The target is an endonuclease from Actinomycetes, possibly just one domain of it.

Target sequence: MAEAASNGRVRVTGPNRQLPEKTITIKWEPGMPKVEFRRKAEALKRLGEEGKLYKATNPVARDRKVTKSYRQHIIDRIWELYHERNPEFANKLIKRVTEKMDPDHVWELQLGGPDNWDNLRFLDRKTNRTIGMYQIWPQIKNLPDGTPIRIEVIGPPD

Starting minibinder: MLTEEEFKDKGQDQDILNLLRSFLEEEFEENVEKIKEEYGDDEEKQLKAIEKLREFFKKKFEDIKDKDDEDIKKIFKIINKKFDKVIKELKENQ

Structure prediction before any mutation:
Amino acid sequence: MAEAASNGRVRVTGPNRQLPEKTITIKWEPGMPKVEFRRKAEALKRLGEEGKLYKATNPVARDRKVTKSYRQHIIDRIWELYHERNPEFANKLIKRVTEKMDPDHVWELQLGGPDNWDNLRFLDRKTNRTIGMYQIWPQIKNLPDGTPIRIEVIGPPD
Amino acid sequence: MLTEEEFKDKGQDQDILNLLRSFLEEEFEENVEKIKEEYGDDEEKQLKAIEKLREFFKKKFEDIKDKDDEDIKKIFKIINKKFDKVIKELKENQ
């Protein structure tokens, strides 16, 4: 059984069902692209309903090769699909992807998610930072490792 | 009104479709806002500019439309419904 220790934490490998479940909130804010927010937030809500989310001890370390290869793959596919018939459109989309978006772990690493392509989708950079750093982390940072997590989603409006 | 239920999760192909949809919806909102700011209370000029924007989007979809791709067709329908709503609102204000 994994035990949490404040100065030498034992890595948990899943939710500890003996801990009380914590429901946290993810909220849409003006400026977040609605399509991207819904995709991210509803996926997290479903993972919570499936019992998969928990406070990770030391999230799986981000391997920059995984995210870098995913980024390049998506950029290459956009170019391949659209450059011949509408190069101006292809360039605009690639520009947004490269300048304003990042590959995002849909199942957050801090909630136990894996670091692989299946768990990556592009997300607006500011939206990603807000959800991960300013919404999820503050609500879980002081919870015992392994705490099961549920997600409630607020917004966006229609 | 748009939900992820209209798009099935198909991995990287769905990520590209979501990127396309998100990009087009944001471009729509930005351009409609600019048209409203530029023409202010002149709803006739706004309507003309919105109709021109609709034709521009229509050409975009024709250029990126994969033959028989139902997911691309759904994105096109969603954008067209947004245009219908804006046009209807402008005509009702006249």

All structures and binding effects below are computed predictions, not measurements.

## Mutant 1: L2→K and S22→T

The binder's L2 sits in a loop with no steady target contact. S22, in helix 2, rests against the target's V35 and E36 and hydrogen-bonds to E36. With L2→K and S22→T together, the modelled interaction gets weaker, so the starting design remains the baseline.

K2 finds no partner, while T22 only grazes V35, E36 and R96 and lacks the hydrogen bond. That loss is a plausible cause, though the pair doesn't isolate it.

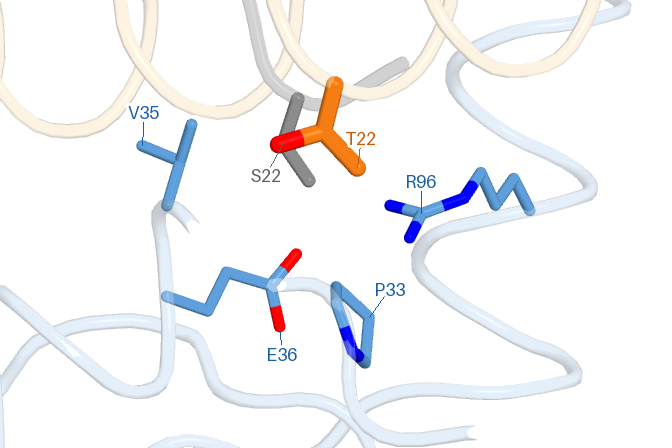
S22→T near target P33, V35, E36 and R96, with the old side chain gray, the new one orange and target residues blue. Dashes in these pictures mark polar contacts in a single prediction; the discussion ignores those that don't recur across predictions.

## Mutant 2: N18→L

N18→L replaces a polar helix 2 residue that only brushes the target's V35 and R39. Predicted affinity is about the same, and the baseline stays.

L18 does pack against V35, E36 and R39, and the binder's D15 gains a salt bridge to R39. However, S22 loses contact with V35, so the gains may be offset.

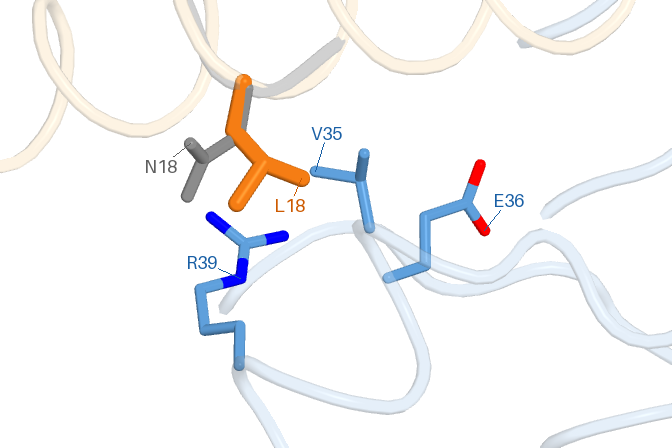
N18→L beside target V35, E36 and R39.

## Mutant 3: R21→E

R21→E reverses the charge of a helix 2 residue lying against the target's V35. The modelled interaction hardly changes, so the mutation is not kept.

E21 touches V35 too, and the binder's E29 picks up a salt bridge to target K34. Valine is uncharged, which may be why either charge serves here.

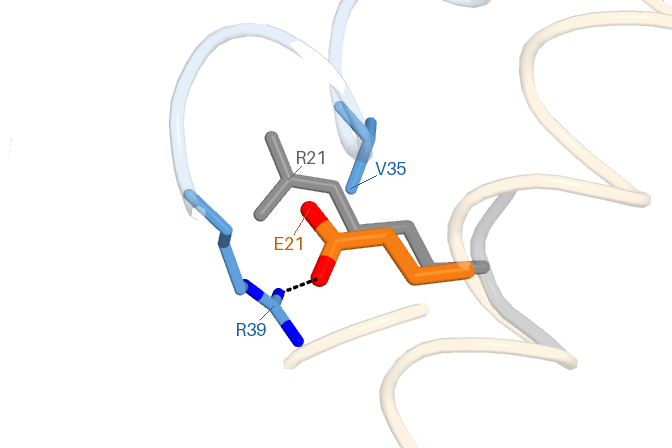
R21→E with target V35 and R39.

## Mutant 4: E6→D

E6→D shortens an acidic side chain in helix 1 that makes no lasting contact with the target. No real effect on affinity is expected, and the baseline is unchanged.

D6 is also out of contact, so there is presumably little to gain or lose.

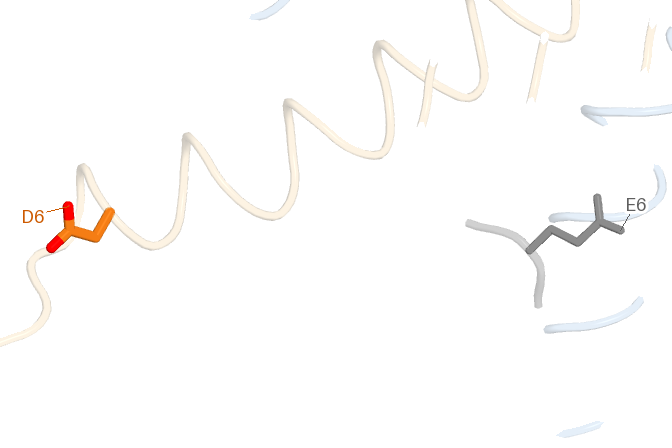
E6→D, with the old binder overlaid on the new pose and no target residue close enough to draw.

## Mutant 5: N18→E and K60→L

N18 lightly touches the target's V35 and R39, and K60, in helix 3, just reaches the target's N86. Combining N18→E with K60→L is expected to enhance affinity, and this becomes the baseline.

E18 still only skims V35 and R39, but L60 packs against the target's F89. The binder's Q12 and D63 also gain hydrogen bonds to target H73 and N86, respectively. Leucine suits an aromatic neighbor and glutamate suits a nearby arginine, so either mutation could be responsible.

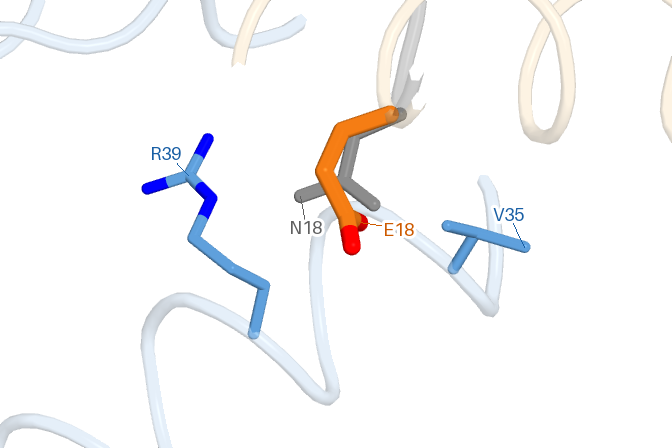
N18→E next to target V35 and R39.

## Mutant 6: E26→I

E26→I puts a hydrophobic residue where helix 2 meets the target's P33. This mutant is predicted to bind about as tightly as the baseline and is set aside.

I26 keeps the proline contact. The binder's E18 gains a salt bridge to target R121, while E62 and D63 lose backbone hydrogen bonds to target R85. Extra hydrophobicity here seems to buy nothing.

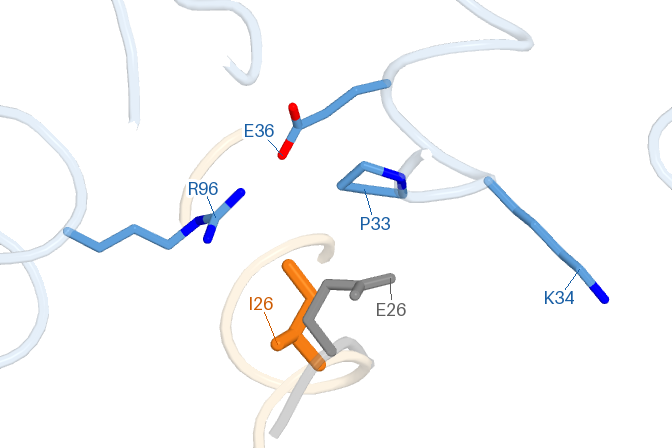
E26→I near target P33, K34, E36 and R96.

## Mutant 7: E4→F and I64→H

In the baseline, E4 in helix 1 hydrogen-bonds to the target's S69 and leans on W117. I64 in helix 3 contacts the target's Y82 and F89. The mutant carrying E4→F and I64→H is expected to be a weaker binder and is dropped.

F4 has no stable contact, and H64 keeps Y82 but loses F89. Giving up a polar anchor and putting a polar ring against an aromatic patch could both hurt.

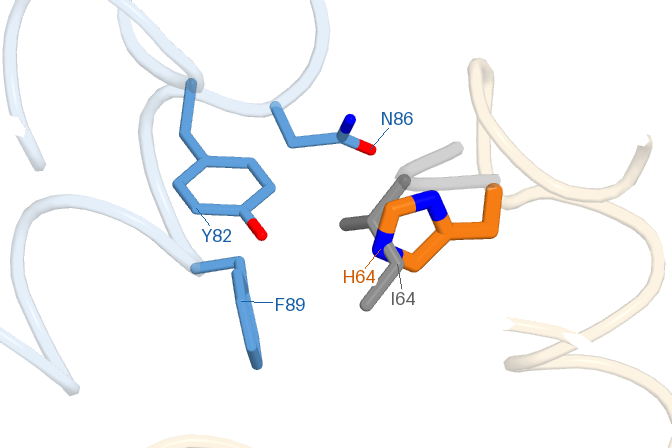
I64→H with target Y82, N86 and F89.

## Mutant 8: S22→T

S22→T now comes alone, at the serine that touches the target's V35 and hydrogen-bonds to E36. It is predicted to bind more weakly, so serine stays.

T22 lies against the target's P33 and E36, without the V35 contact or the hydrogen bond. Threonine has a hydroxyl too, but its extra methyl probably prevents the same placement. This mutation could also account for mutant 1.

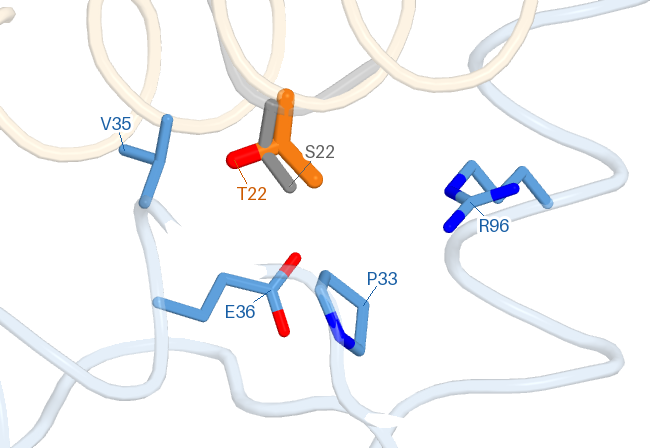
S22→T among target P33, V35, E36 and R96.

## Mutant 9: E4→Y

E4→Y swaps the glutamate that contacts the target's S69 and W117 for tyrosine. The modelled interaction gets weaker, and E4 is retained.

Y4 merely grazes target D118. Farther away, the binder's I16 loses target I78, and E27 loses a salt bridge to target K92. As with phenylalanine, the ring apparently cannot replace glutamate's contacts.

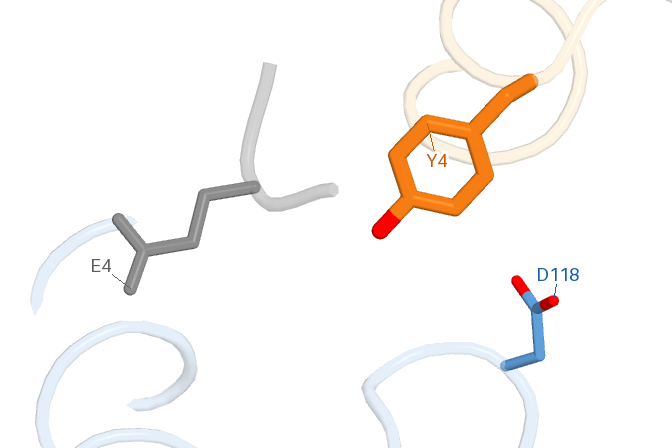
E4→Y near target D118, with the old binder overlaid on the new pose.

## Mutant 10: L2→W and F23→I

In the current baseline, L2 touches the target's D118 and makes a backbone hydrogen bond with it. F23, in helix 2, nestles among the target's F89, K92, L93 and R96. Together, L2→W and F23→I are expected to reduce affinity, and neither is kept.

W2 makes no steady contact, and I23 holds L93 and R96 but loses F89 and K92. Isoleucine may be too small to span that site, although its effect isn't separated from the tryptophan's.

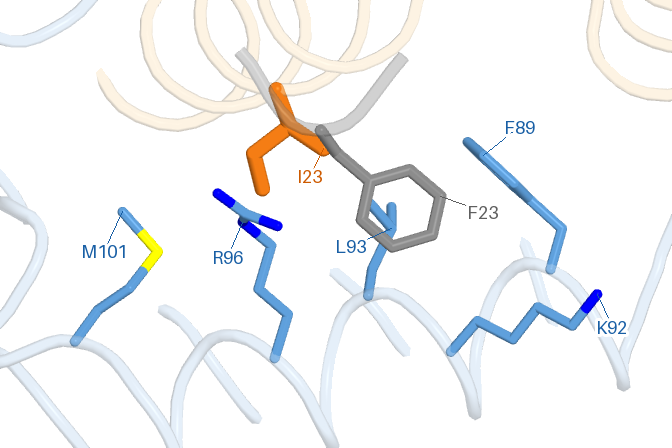
F23→I with target F89, K92, L93, R96 and M101.

## Mutant 11: E25→Y

E25→Y places an aromatic ring at another helix 2 position touching the target's V35. Predicted binding is weaker, so the baseline holds.

Y25 still contacts V35. The losses are over at helix 3, where I64 leaves target F89 and K65 loses a backbone hydrogen bond to target R85. The local contacts don't explain this result.

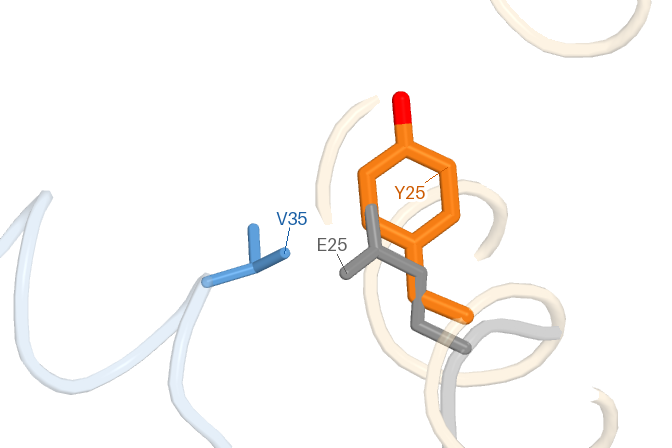
E25→Y against target V35.

## Mutant 12: L2→A and D15→L

L2→A trims the residue touching the target's D118. D15→L removes a helix 2 carboxylate that hydrogen-bonds to the target's Y70 and lies against R121. Expected affinity stays about level, and the pair is not adopted.

A2 is out of contact, while L15 packs against target Y70, I74 and R121. Hydrophobic contact may make up for the missing hydrogen bonds.

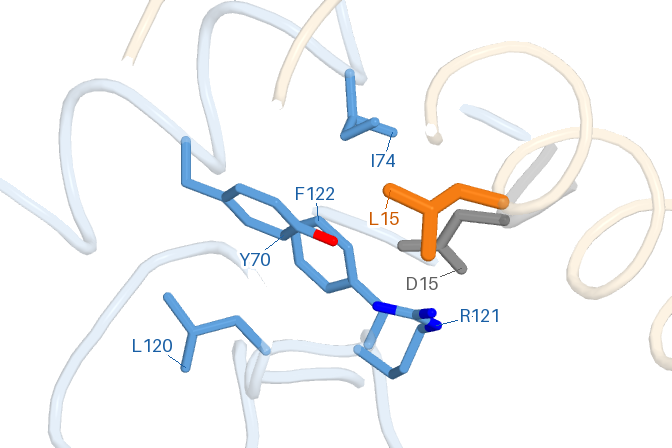
D15→L near target Y70, I74, R121 and F122.

## Mutant 13: I64→V

I64→V takes a carbon off the side chain facing the target's Y82 and F89. The modelled interaction is essentially unchanged, so the baseline stands.

V64 still reaches both rings, suggesting that a smaller aliphatic residue is enough to maintain this contact.

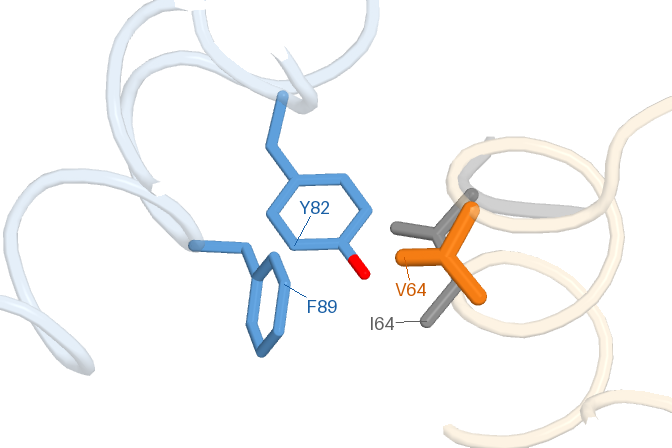
I64→V facing target Y82 and F89.

## Mutant 14: D15→F

D15→F replaces the aspartate that meets the target's Y70 and R121. This is expected to be a comparable binder, and it is not carried forward.

F15 rests on R121 and has no hydrogen bond to Y70. Together with the leucine result, this suggests that the bond is dispensable.

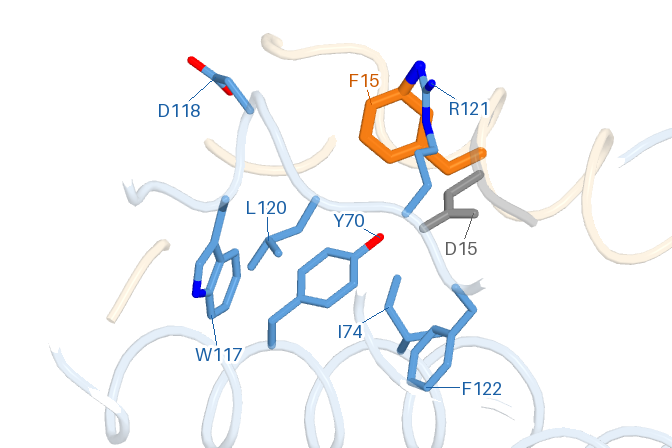
D15→F with target Y70, I74, R121 and F122.

## Mutant 15: I64→L

I64→L moves the branch point of the side chain that contacts the target's Y82 and F89. The mutant is predicted to bind more tightly and becomes the baseline.

L64 keeps both aromatic contacts and adds a backbone hydrogen bond with target R85, although the binder's K8 and Q12 lose target W117 and H73, respectively. Unlike isoleucine and valine, leucine is not branched next to the backbone, which may let the helix settle better here.

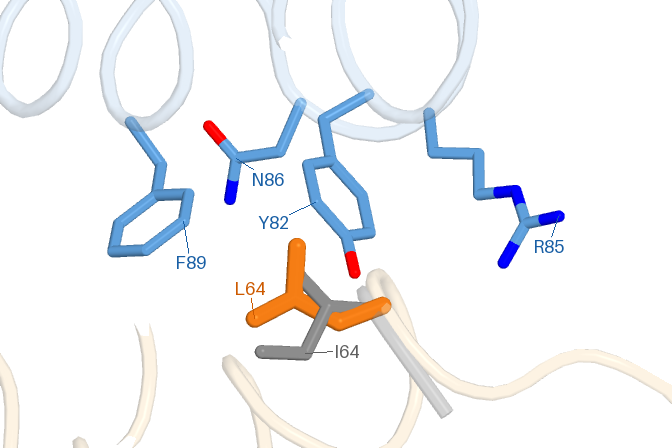
I64→L beside target Y82, R85, N86 and F89.

## Mutant 16: L19→R and L60→Y

L19, in helix 2, sits in a hydrophobic patch formed by the target's V97, M101 and F122, while L60 touches the target's F89. With L19→R and L60→Y, the modelled interaction gets weaker, and both leucines stay.

R19 keeps those neighbors and forms a salt bridge with target E36, but comes close to the like-charged target R39. Y60 still contacts F89. A charge in a greasy patch, with repulsion nearby, is a likely cost, though the tyrosine may contribute.

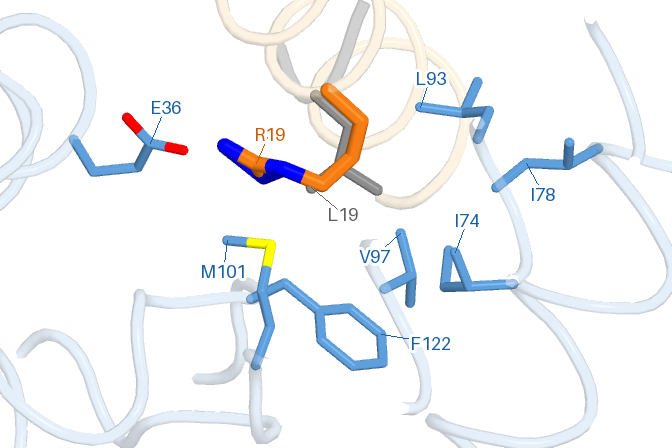
L19→R with target E36, V97, M101 and F122.

## Mutant 17: D15→F and S22→K

D15 now has a salt bridge to the target's R121 as well as its hydrogen bond to Y70. S22 still touches the target's V35 and hydrogen-bonds to E36. Pairing D15→F with S22→K is expected to reduce affinity, so the baseline is kept.

F15 packs against target R39, R121 and F122. K22 reaches target M101 and forms a salt bridge with E36, but the binder's L19, E25 and E26 lose target F122, V35 and P33, respectively. Since D15→F was neutral on the previous baseline, crowding by lysine is the likelier cause.

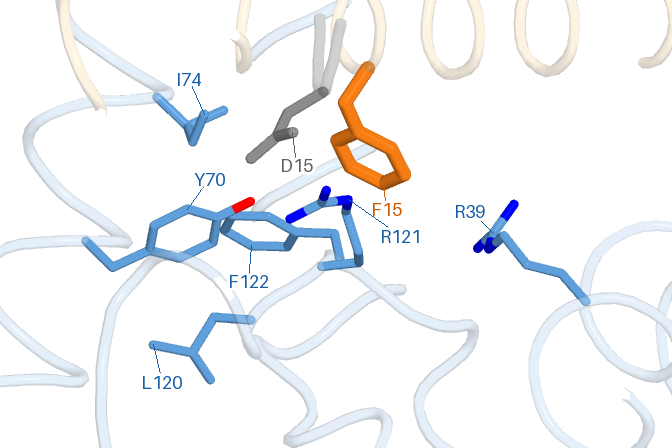
D15→F near target R39, Y70, R121 and F122.

## Mutant 18: L60→W and L64→E

Both leucines contact the target's F89, and L64 also touches Y82 and makes a backbone hydrogen bond with R85. The combination of L60→W and L64→E is predicted to bind far more weakly and is discarded.

The binder shifts position. W60 stays on F89, but E64 makes only a hydrogen bond to Y82, and the binder's D63 and D66 lose their bonds to target N86 and R85, respectively. A carboxylate probably suits this aromatic patch poorly, and tryptophan's bulk may add to the problem.

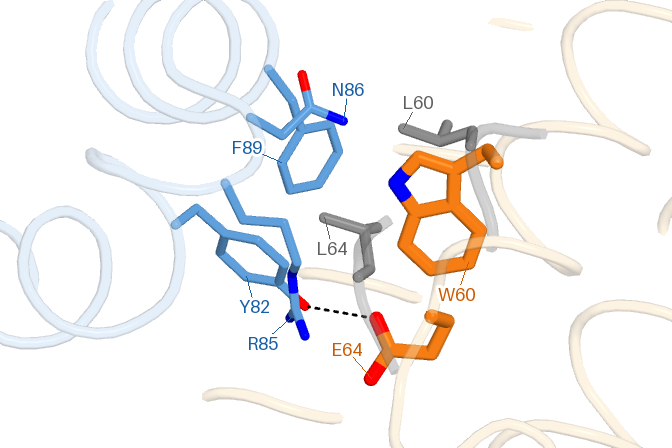
L60→W and L64→E with target Y82, R85, N86 and F89.

## What this target wants

The best design is mutant 15, which carries N18→E, K60→L and I64→L. It is expected to be a much stronger binder than the starting design, and its interface is modelled with confidence.

Final sequence: MLTEEEFKDKGQDQDILELLRSFLEEEFEENVEKIKEEYGDDEEKQLKAIEKLREFFKKLFEDLKDKDDEDIKKIFKIINKKFDKVIKELKENQ

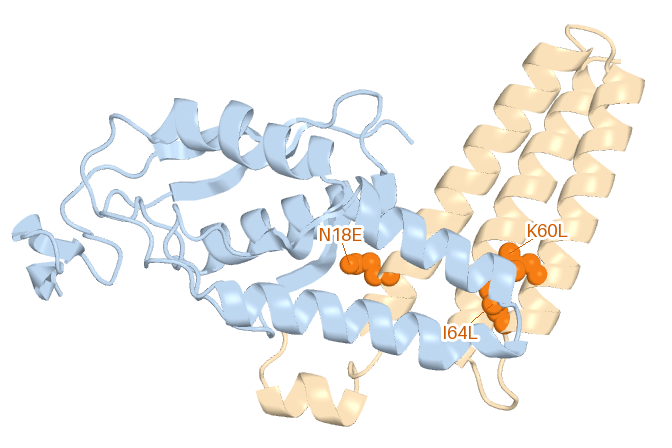
The final complex, with the target pale blue, the binder pale orange and side chains that differ from the start as orange spheres.

The predictions favor a hydrophobic core supplied by helices 2 and 3. The binder's I16 meets target I74, R77, I78 and L81, and L19 covers V97, M101 and F122. The target's F89 gathers the binder's L20, F23, L60 and L64. Leucine is the best residue tried at 64, and the models support keeping an aromatic at 23 and leucines at 19 and 60, though those positions were only changed in pairs.

Around that core, position 22 appears to need a small serine hydrogen-bonding to target E36. The binder's D13, D15, E18 and D66 pair with target R77, R121, R39 and R85, respectively, though position 15 also tolerates hydrophobic residues. Positions 6, 21 and 26 accept the substitutions tried with no predicted gain.

The models argue against larger residues at 22, aromatics in place of E4 or E25, and, less directly, charged or polar side chains at 19 and 64. An added salt bridge is unlikely to pay off if it disturbs the surrounding packing.